Minibinder variants against the thioesterase YigI

The target is the medium/long-chain acyl-CoA thioesterase YigI from Bacillales: MAIDRAALLKLLNSPRYHQFLDLELEELGEDSIKLRLPFKEDFLGDEAGTYIHGGIIASLIDIAGDFALITSFGRGLPTIDLRIDYLRPALKEDLIASAVVVKKGRTLGISDITITNEAGQKIAIGRGLYSTAAPKGNH

The starting binder is: PPELDAREWFELIQEKDERYGFSSDQLVQLFEADAEWRRARRALVRAGGTDPALRARHRQKNAELYELLMRHVRANQ

Predicted complex (target, then binder):
Amino acid sequence: MAIDRAALLKLLNSPRYHQFLDLELEELGEDSIKLRLPFKEDFLGDEAGTYIHGGIIASLIDIAGDFALITSFGRGLPTIDLRIDYLRPALKEDLIASAVVVKKGRTLGISDITITNEAGQKIAIGRGLYSTAAPKGNH
Amino acid sequence: PPELDAREWFELIQEKDERYGFSSDQLVQLFEADAEWRRARRALVRAGGTDPALRARHRQKNAELYELLMRHVRANQ
Repeated sequence: MAIDRAALLKLLNSPRYHQFLDLELEELGEDSIKLRLPFKEDFLGDEAGTYIHGGIIASLIDIAGDFALITSFGRGLPTIDLRIDYLRPALKEDLIASAVVVKKGRTLGISDITITNEAGQKIAIGRGLYSTAAPKGNH
Repeated sequence: PPELDAREWFELIQEKDERYGFSSDQLVQLFEADAEWRRARRALVRAGGTDPALRARHRQKNAELYELLMRHVRANQ
């Protein structure tokens, strides 16, 4: 494993956007991660204030997929593509992202992500493609 | 113990790590205590900010986080 738990927690908590999301690390495996997104009113996406915005769900998918790979690569990986199927509306509730690595290639990493609520209902599923190529300008 | 928000607690931990050079084990303990503090604060906010038991738990977690931080500062001085 390229980074330890302390280094991962620093990476998870350092970006201002992640601090806005207030993400919690629930589980960390060699090729897997489980994150919690605690509910905030700021996440609501409809005028009536009923549903969490699909973009918040997409952000959670993107971050969880990336961080499942970070333990192997020791750095944040740029996103190439996200594919998301929204299966159930997310209400005013905490969300759990479970991500597992599917592929650790020389230039491409792939993660599968499932979003559930606390009742265990599937909210969304996704697949993230991330660049594992060495950063440009590294000499 | 100081009354800080979540960002200020994270920044304080990072500042002390930079100054005193915390080990990985020390940092994991601190970030886990910070997570407990954040959970206690969130429960209090969700209940409207006035529940006496949740206030007490939040104060307890705040004191525990501060005491742990200062213990690691002293150990590394």

Every structure and binding effect described here is inferred by computation, and none has been measured.

The binder's Arg38 forms a salt bridge with target Asp22 and a hydrogen bond to the backbone of target Leu23, while its Arg39 pairs with target Glu24. Would passing over valine in place of Arg38, with lysine in place of Arg39, mean missing a better binder? No, predicted binding declines sharply, and the starting design remains the template, the best so far on which each step builds. The variant cannot be placed reliably on the target. Valine has neither arginine's reach nor its charge, a plausible cause, although this step does not separate the mutations.

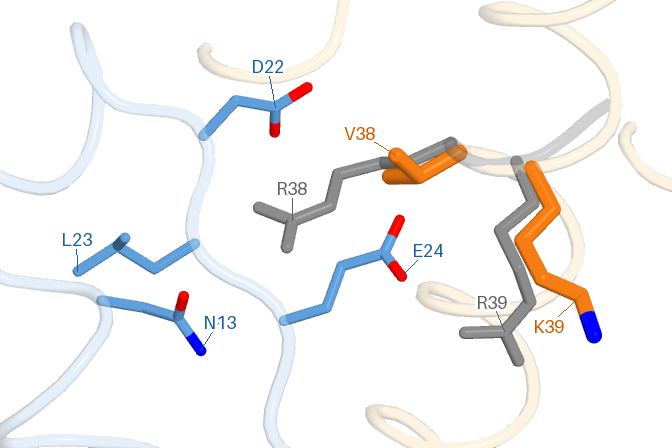
Valine in place of Arg38 and lysine in place of Arg39, overlaid on the template's pose, with old side chains gray, new ones orange, and target Asn13, Asp22, Leu23 and Glu24 blue. These views use one predicted model apiece and draw its polar contacts as dashes; some don't hold up in repeat predictions, and the text doesn't count them.

Binder Ala35 has no steady contact with the target. Does leucine in place of Ala35 make the binder less effective? No, it is predicted to be far more effective, and this variant becomes the template. From the second helix, Leu35 rests against target Glu24. The longer side chain probably fills space that alanine cannot reach; even a charged residue like glutamate offers carbon atoms to pack against.

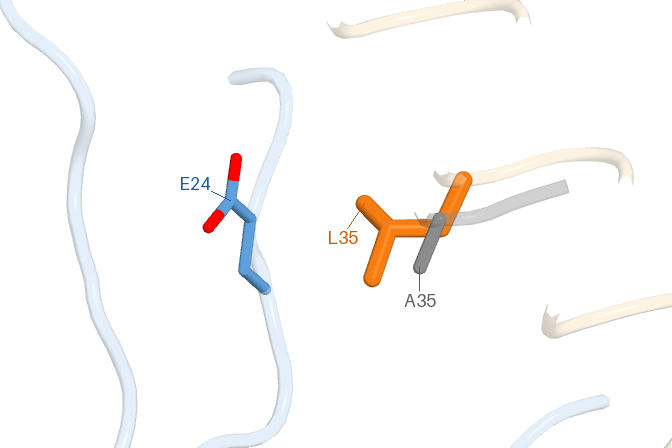
Leucine in place of Ala35, beside target Glu24.

Binder Gln14 only grazes target Lys10, whereas Arg38 holds target Asp22 and Leu23. Is tyrosine in place of Gln14, with isoleucine in place of Arg38, an upgrade or a downgrade? A large predicted downgrade, so the template stays. No dependable model of the complex emerges. Losing arginine's polar bonds is again a likely cause, though the bulky tyrosine may contribute.

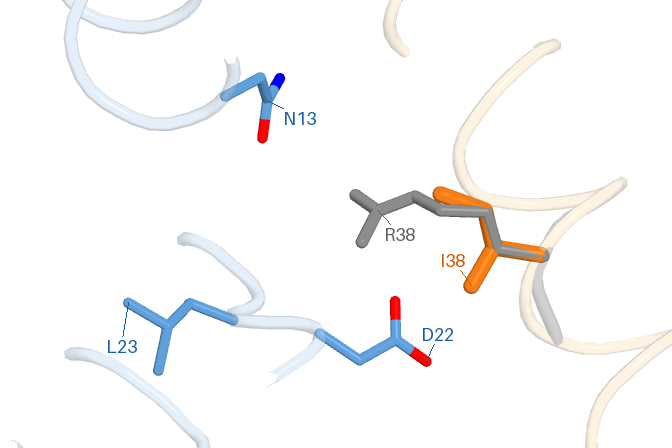
Isoleucine in place of Arg38, overlaid on the template's pose near target Asn13, Asp22 and Leu23.

Phe22, in a binder loop, makes no lasting target contact, while Leu27 lies against target Ala6 and Lys10. Would leucine in place of Phe22 and methionine in place of Leu27 compromise the binder's hold? Unlikely; the modelled hold tightens, and both mutations enter the template. Leu22 still has no steady partner, Met27 only brushes target Ala6, and binder Asp17 loses its salt bridge to target Lys10. These contacts do not explain the gain.

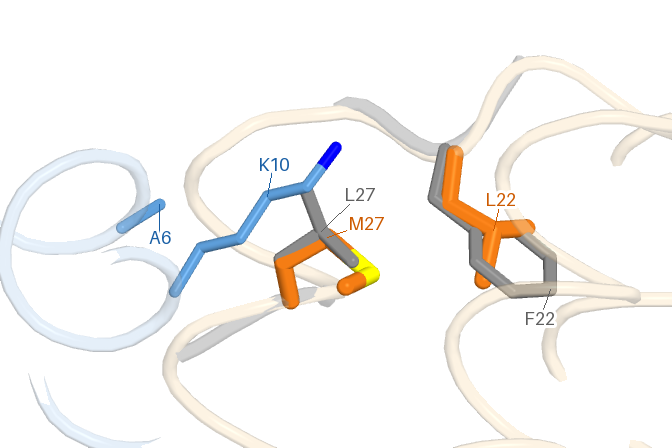
Methionine in place of Leu27 and leucine in place of Phe22, with target Ala6 and Lys10.

Binder Phe31 sits against Leu9 and Lys10 on a target helix, and Arg39 pairs with target Glu24. Say we put leucine in place of Phe31 and lysine in place of Arg39: gain, loss or no real change? A large computed loss, and neither is kept. The binding arrangement becomes uncertain. Leucine may cover the helix less well than the aromatic ring, but either mutation could be responsible.

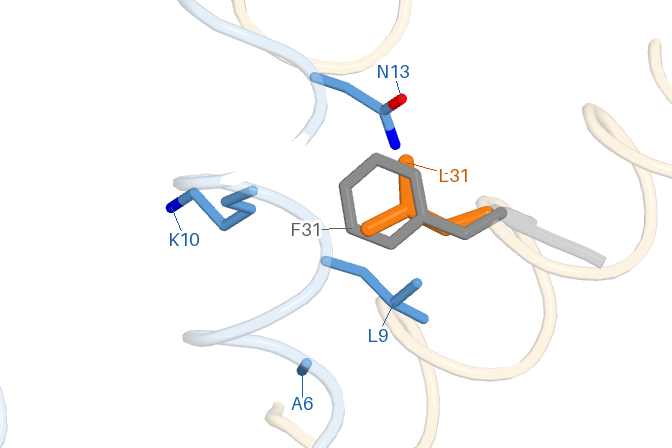
Leucine in place of Phe31, with target Ala6, Leu9, Lys10 and Asn13.

Binder Arg42 forms salt bridges with target Asp22 and Glu24 and touches Pro38; binder Arg46 pairs with target Asp94 and hydrogen-bonds to the Phe39 backbone. Put plainly, do threonine in place of Arg42 and proline in place of Arg46 help or harm? They harm predicted binding severely, leaving the template unchanged. The variant finds no convincing position on the target. Both mutations remove positive charges facing acidic residues, and proline may also distort the binder's helix.

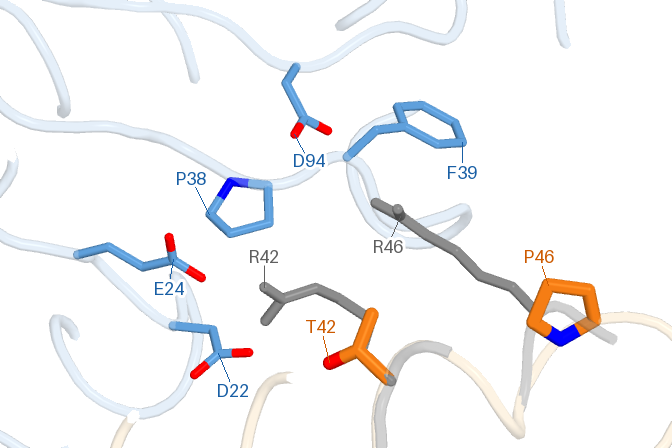
Threonine in place of Arg42 and proline in place of Arg46, overlaid on the template's pose near target Asp22, Glu24, Pro38, Phe39 and Asp94.

Binder Phe10 covers target Asn13 and Ser14, and Phe31 covers target Leu9 and Lys10. Would leaving out asparagine in place of Phe10, with valine in place of Phe31, mean overlooking a better binder? No, expected binding falls steeply, and the template stands. The modelled complex is too uncertain to read. Removing both rings probably strips away much of the packing surface, though their separate shares are unknown.

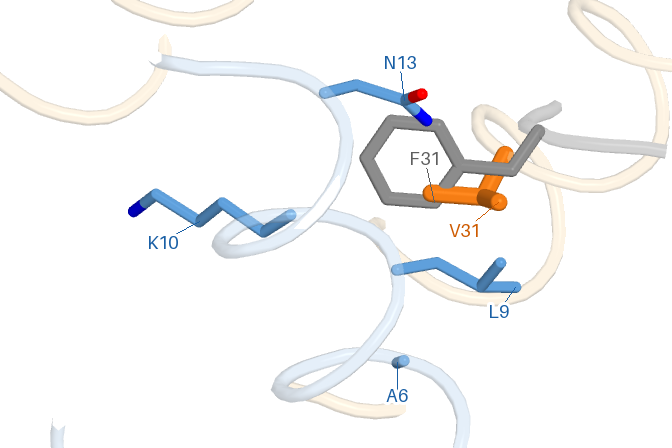
Valine in place of Phe31, with target Ala6, Leu9, Lys10 and Asn13.

In the current template, Gln14 on the first helix leans against target Lys10. Does methionine in place of Gln14 render the binder less effective? Yes, by prediction, so the template is retained. Met14 only skims Lys10. Binder Asp17 regains its bridge to that lysine and Phe31 reaches target Asn13, but binder Phe10 loses touch with Asn13 and Arg7 with target Arg16. This reshuffling offers no clear single cause.

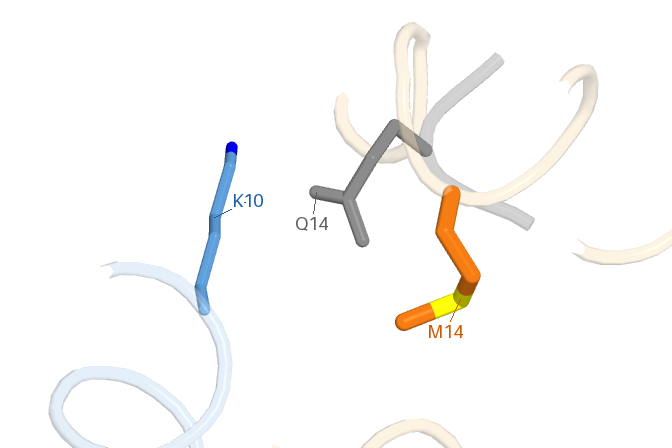
Methionine in place of Gln14, beside target Lys10.

Binder Arg7 lies against target Gln19 and Arg16, close to the latter's positive charge. Is asparagine in place of Arg7 an upgrade or a downgrade? Neither; it is a predicted sideways move and is not adopted. Asn7 touches the same residues and hydrogen-bonds to Gln19, while binder Gln14 gains a hydrogen bond to target Lys10. Relief from charge repulsion may offset the smaller side chain's lost surface.

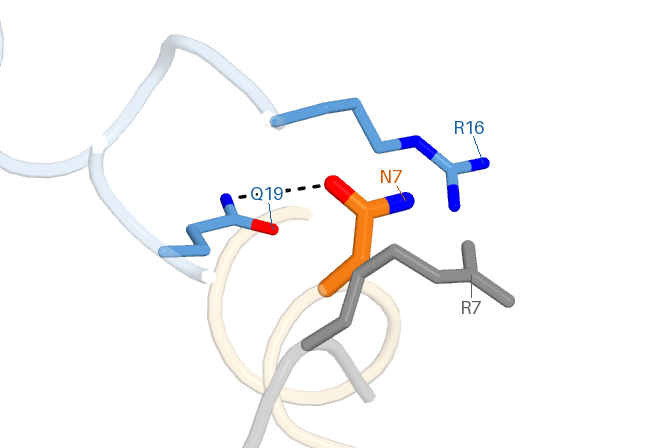
Asparagine in place of Arg7, with target Arg16 and Gln19.

Binder Arg42 bridges target Asp22 and Glu24 while resting on Pro38. Suppose we put glutamine in place of Arg42: does binding rise, fall or stay level? It is predicted to fall, so the template keeps arginine. Gln42 still meets Pro38 and hydrogen-bonds to Asp22, but the salt bridges disappear. This acidic patch appears to favor a positive charge over polarity alone.

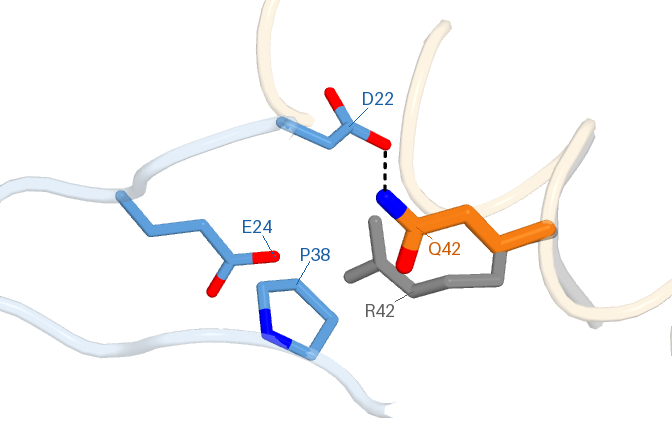
Glutamine in place of Arg42, with target Asp22, Glu24 and Pro38.

Binder Gln14 contacts target Lys10, while Arg41 on the binder's second helix has no steady target partner. Does methionine in place of Gln14, together with glycine in place of Arg41, help or harm? It helps computed binding, and both mutations join the template. Binder Met14 and Met27 now lie against Lys10, and Asp17 forms its salt bridge there. Since Met14 alone does worse on the same template, Gly41 makes the difference in this pairing. It may subtly change how the helices settle, but it is not tested alone.

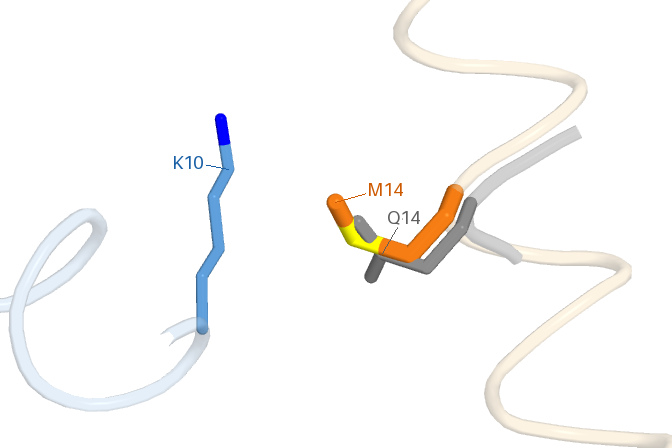
Methionine in place of Gln14, next to target Lys10.

Binder Leu12 has no regular target contact, and Leu35 meets target Glu24. Would tyrosine in place of Leu12 and lysine in place of Leu35 loosen the hold? Unlikely; the modelled hold stays about the same, as does the template. Tyr12 remains uninvolved and Lys35 still rests on Glu24. Binder Phe31 adds packing against target Asn13, and Arg42 against target Asp22 and Lys40. Reach may therefore matter more than hydrophobicity at position 35.

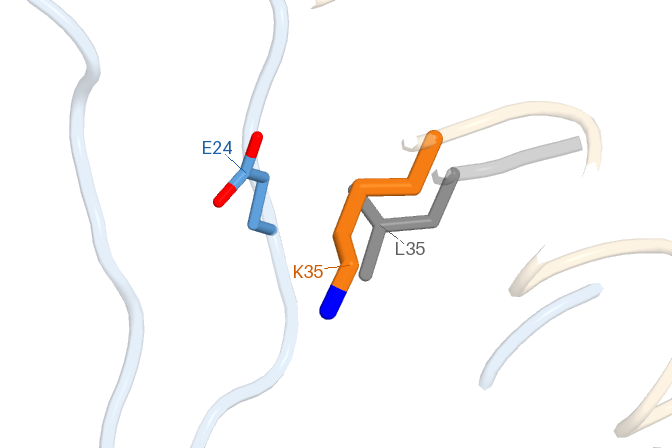
Lysine in place of Leu35, beside target Glu24.

Binder Arg7 now hydrogen-bonds to target Gln19 and the Ser14 backbone, besides lying against Arg16 and Gln19. Would skipping lysine in place of Arg7 mean missing a better binder? No, predicted binding declines, and arginine stays. Lys7 remains against the like-charged Arg16 but loses the other contacts. It seems to retain the repulsion without the compensating hydrogen bonds, whereas neutral asparagine still engages Gln19.

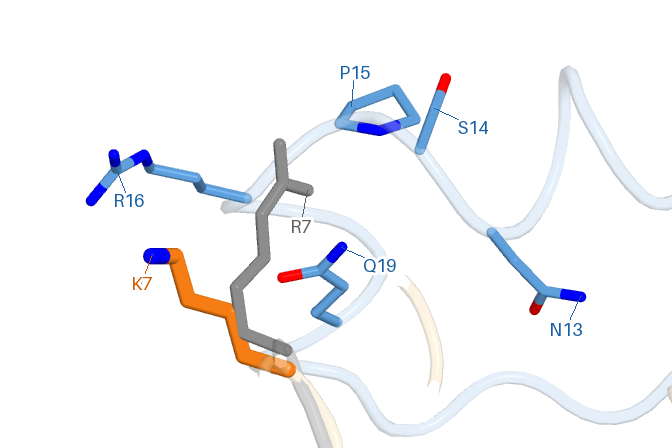
Lysine in place of Arg7, with target Asn13, Ser14, Pro15, Arg16 and Gln19.

Ser24, early in the binder's second helix, hydrogen-bonds to target Asp4. Does threonine in place of Ser24 make binding less effective? Yes, in the computed result, and it is not carried forward. Thr24 preserves the bond and adds packing against target Asp4 and Ala6, so the contacts do not account for the loss. Its extra methyl group might crowd the site.

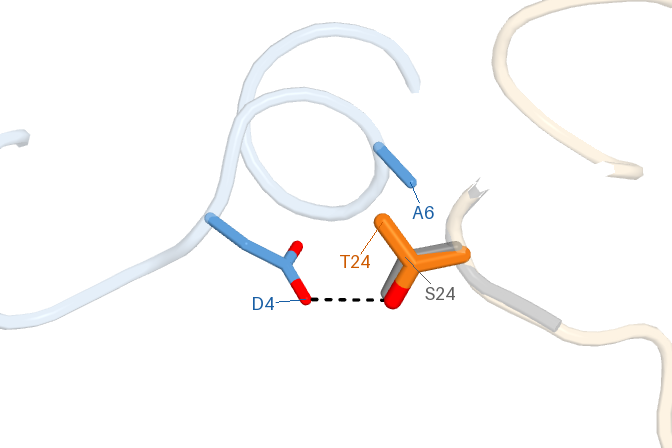
Threonine in place of Ser24, with target Asp4 and Ala6.

Binder Phe31 presses against target Leu9 and Lys10, while Arg39 pairs with target Glu24 near the target's positive Arg36. Is alanine in place of Phe31, with lysine in place of Arg39, an upgrade or a downgrade? A large predicted downgrade, and the template is unchanged. No trustworthy bound structure results. Alanine probably leaves a gap where the ring sat, though a cost from lysine cannot be excluded.

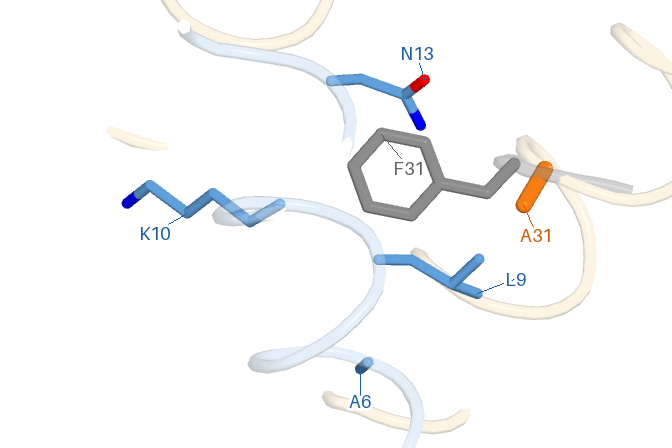
Alanine in place of Phe31, with target Ala6, Leu9, Lys10 and Asn13.

The ring of binder Phe31 spans target Leu9 and Lys10. Would isoleucine in place of Phe31, on its own, compromise the hold? Yes, the expected hold is far weaker, so phenylalanine stays. Ile31 reaches Leu9 but not Lys10. Binder Glu32 gains a salt bridge to target Arg5, while Arg38 loses its bond to the backbone of target Leu23. Hydrophobicity alone seems insufficient here; the broad ring may help seat the whole helix.

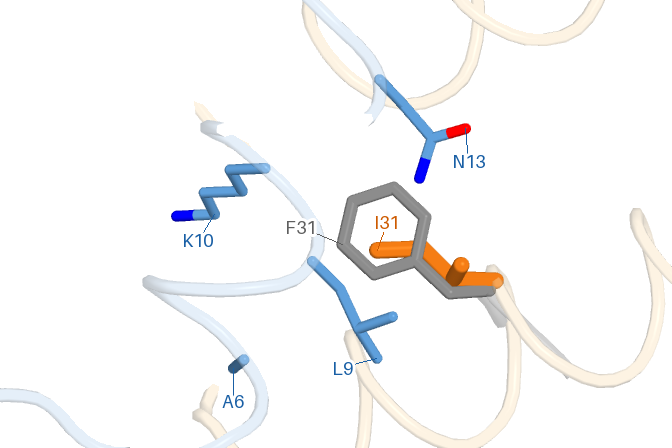
Isoleucine in place of Phe31, with target Ala6, Leu9, Lys10 and Asn13.

Binder Arg38 links target Asp22 and the Leu23 backbone. Say we introduce leucine in place of Arg38: gain, loss or no real change? A large predicted loss, and the template stands. The variant has no reliable placement on the target. Leucine suits a helix, but its side chain offers neither charge nor hydrogen bonds, a lack that may also explain the valine and isoleucine variants at this position.

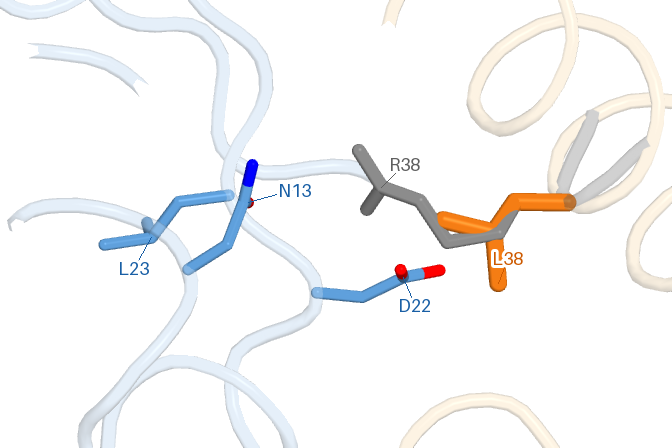
Leucine in place of Arg38, overlaid on the template's pose near target Asn13, Asp22 and Leu23.

The best design overall, predicted to bind far better than the start, carries Met14, Leu22, Met27, Leu35 and Gly41: PPELDAREWFELIMEKDERYGLSSDQMVQLFEADLEWRRAGRALVRAGGTDPALRARHRQKNAELYELLMRHVRANQ

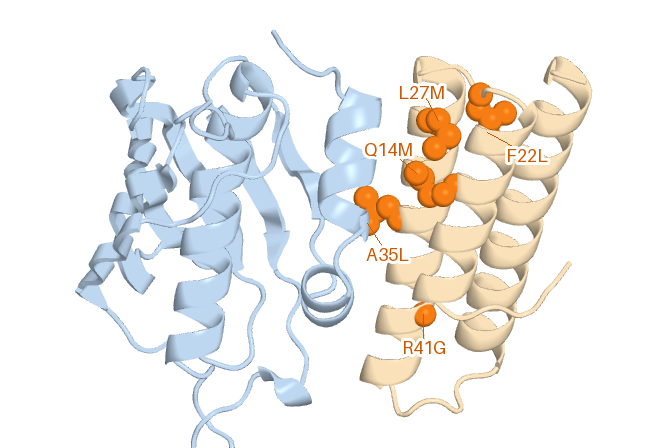
The whole final complex, with the target pale blue, the binder pale orange and side chains that differ from the start as orange spheres.

The predictions favor a binder that presents arginines to the target's acidic residues. Binder Arg38 serves target Asp22 and the Leu23 backbone, and Arg42 spans target Asp22 and Glu24. Binder Arg39 and Arg46 add bridges to target Glu24 and Asp94 respectively, although neither is tested alone. Nearby, binder position 35 needs enough length to reach Glu24, as leucine has.

Along the target helix bearing Leu9 and Lys10, the predictions favor an aromatic ring at binder position 31, with Phe10 also supplying packing. Binder position 7 does best with a side chain that engages target Gln19, and position 24 prefers serine to threonine. Binder Met14, Asp17 and Met27 gather around target Lys10, but the methionines are supported only in combination, Met14 with Gly41 and Met27 with Leu22. The changes to avoid are aliphatic replacements for Phe31 or Arg38, loss of charge at position 42, and lysine at position 7.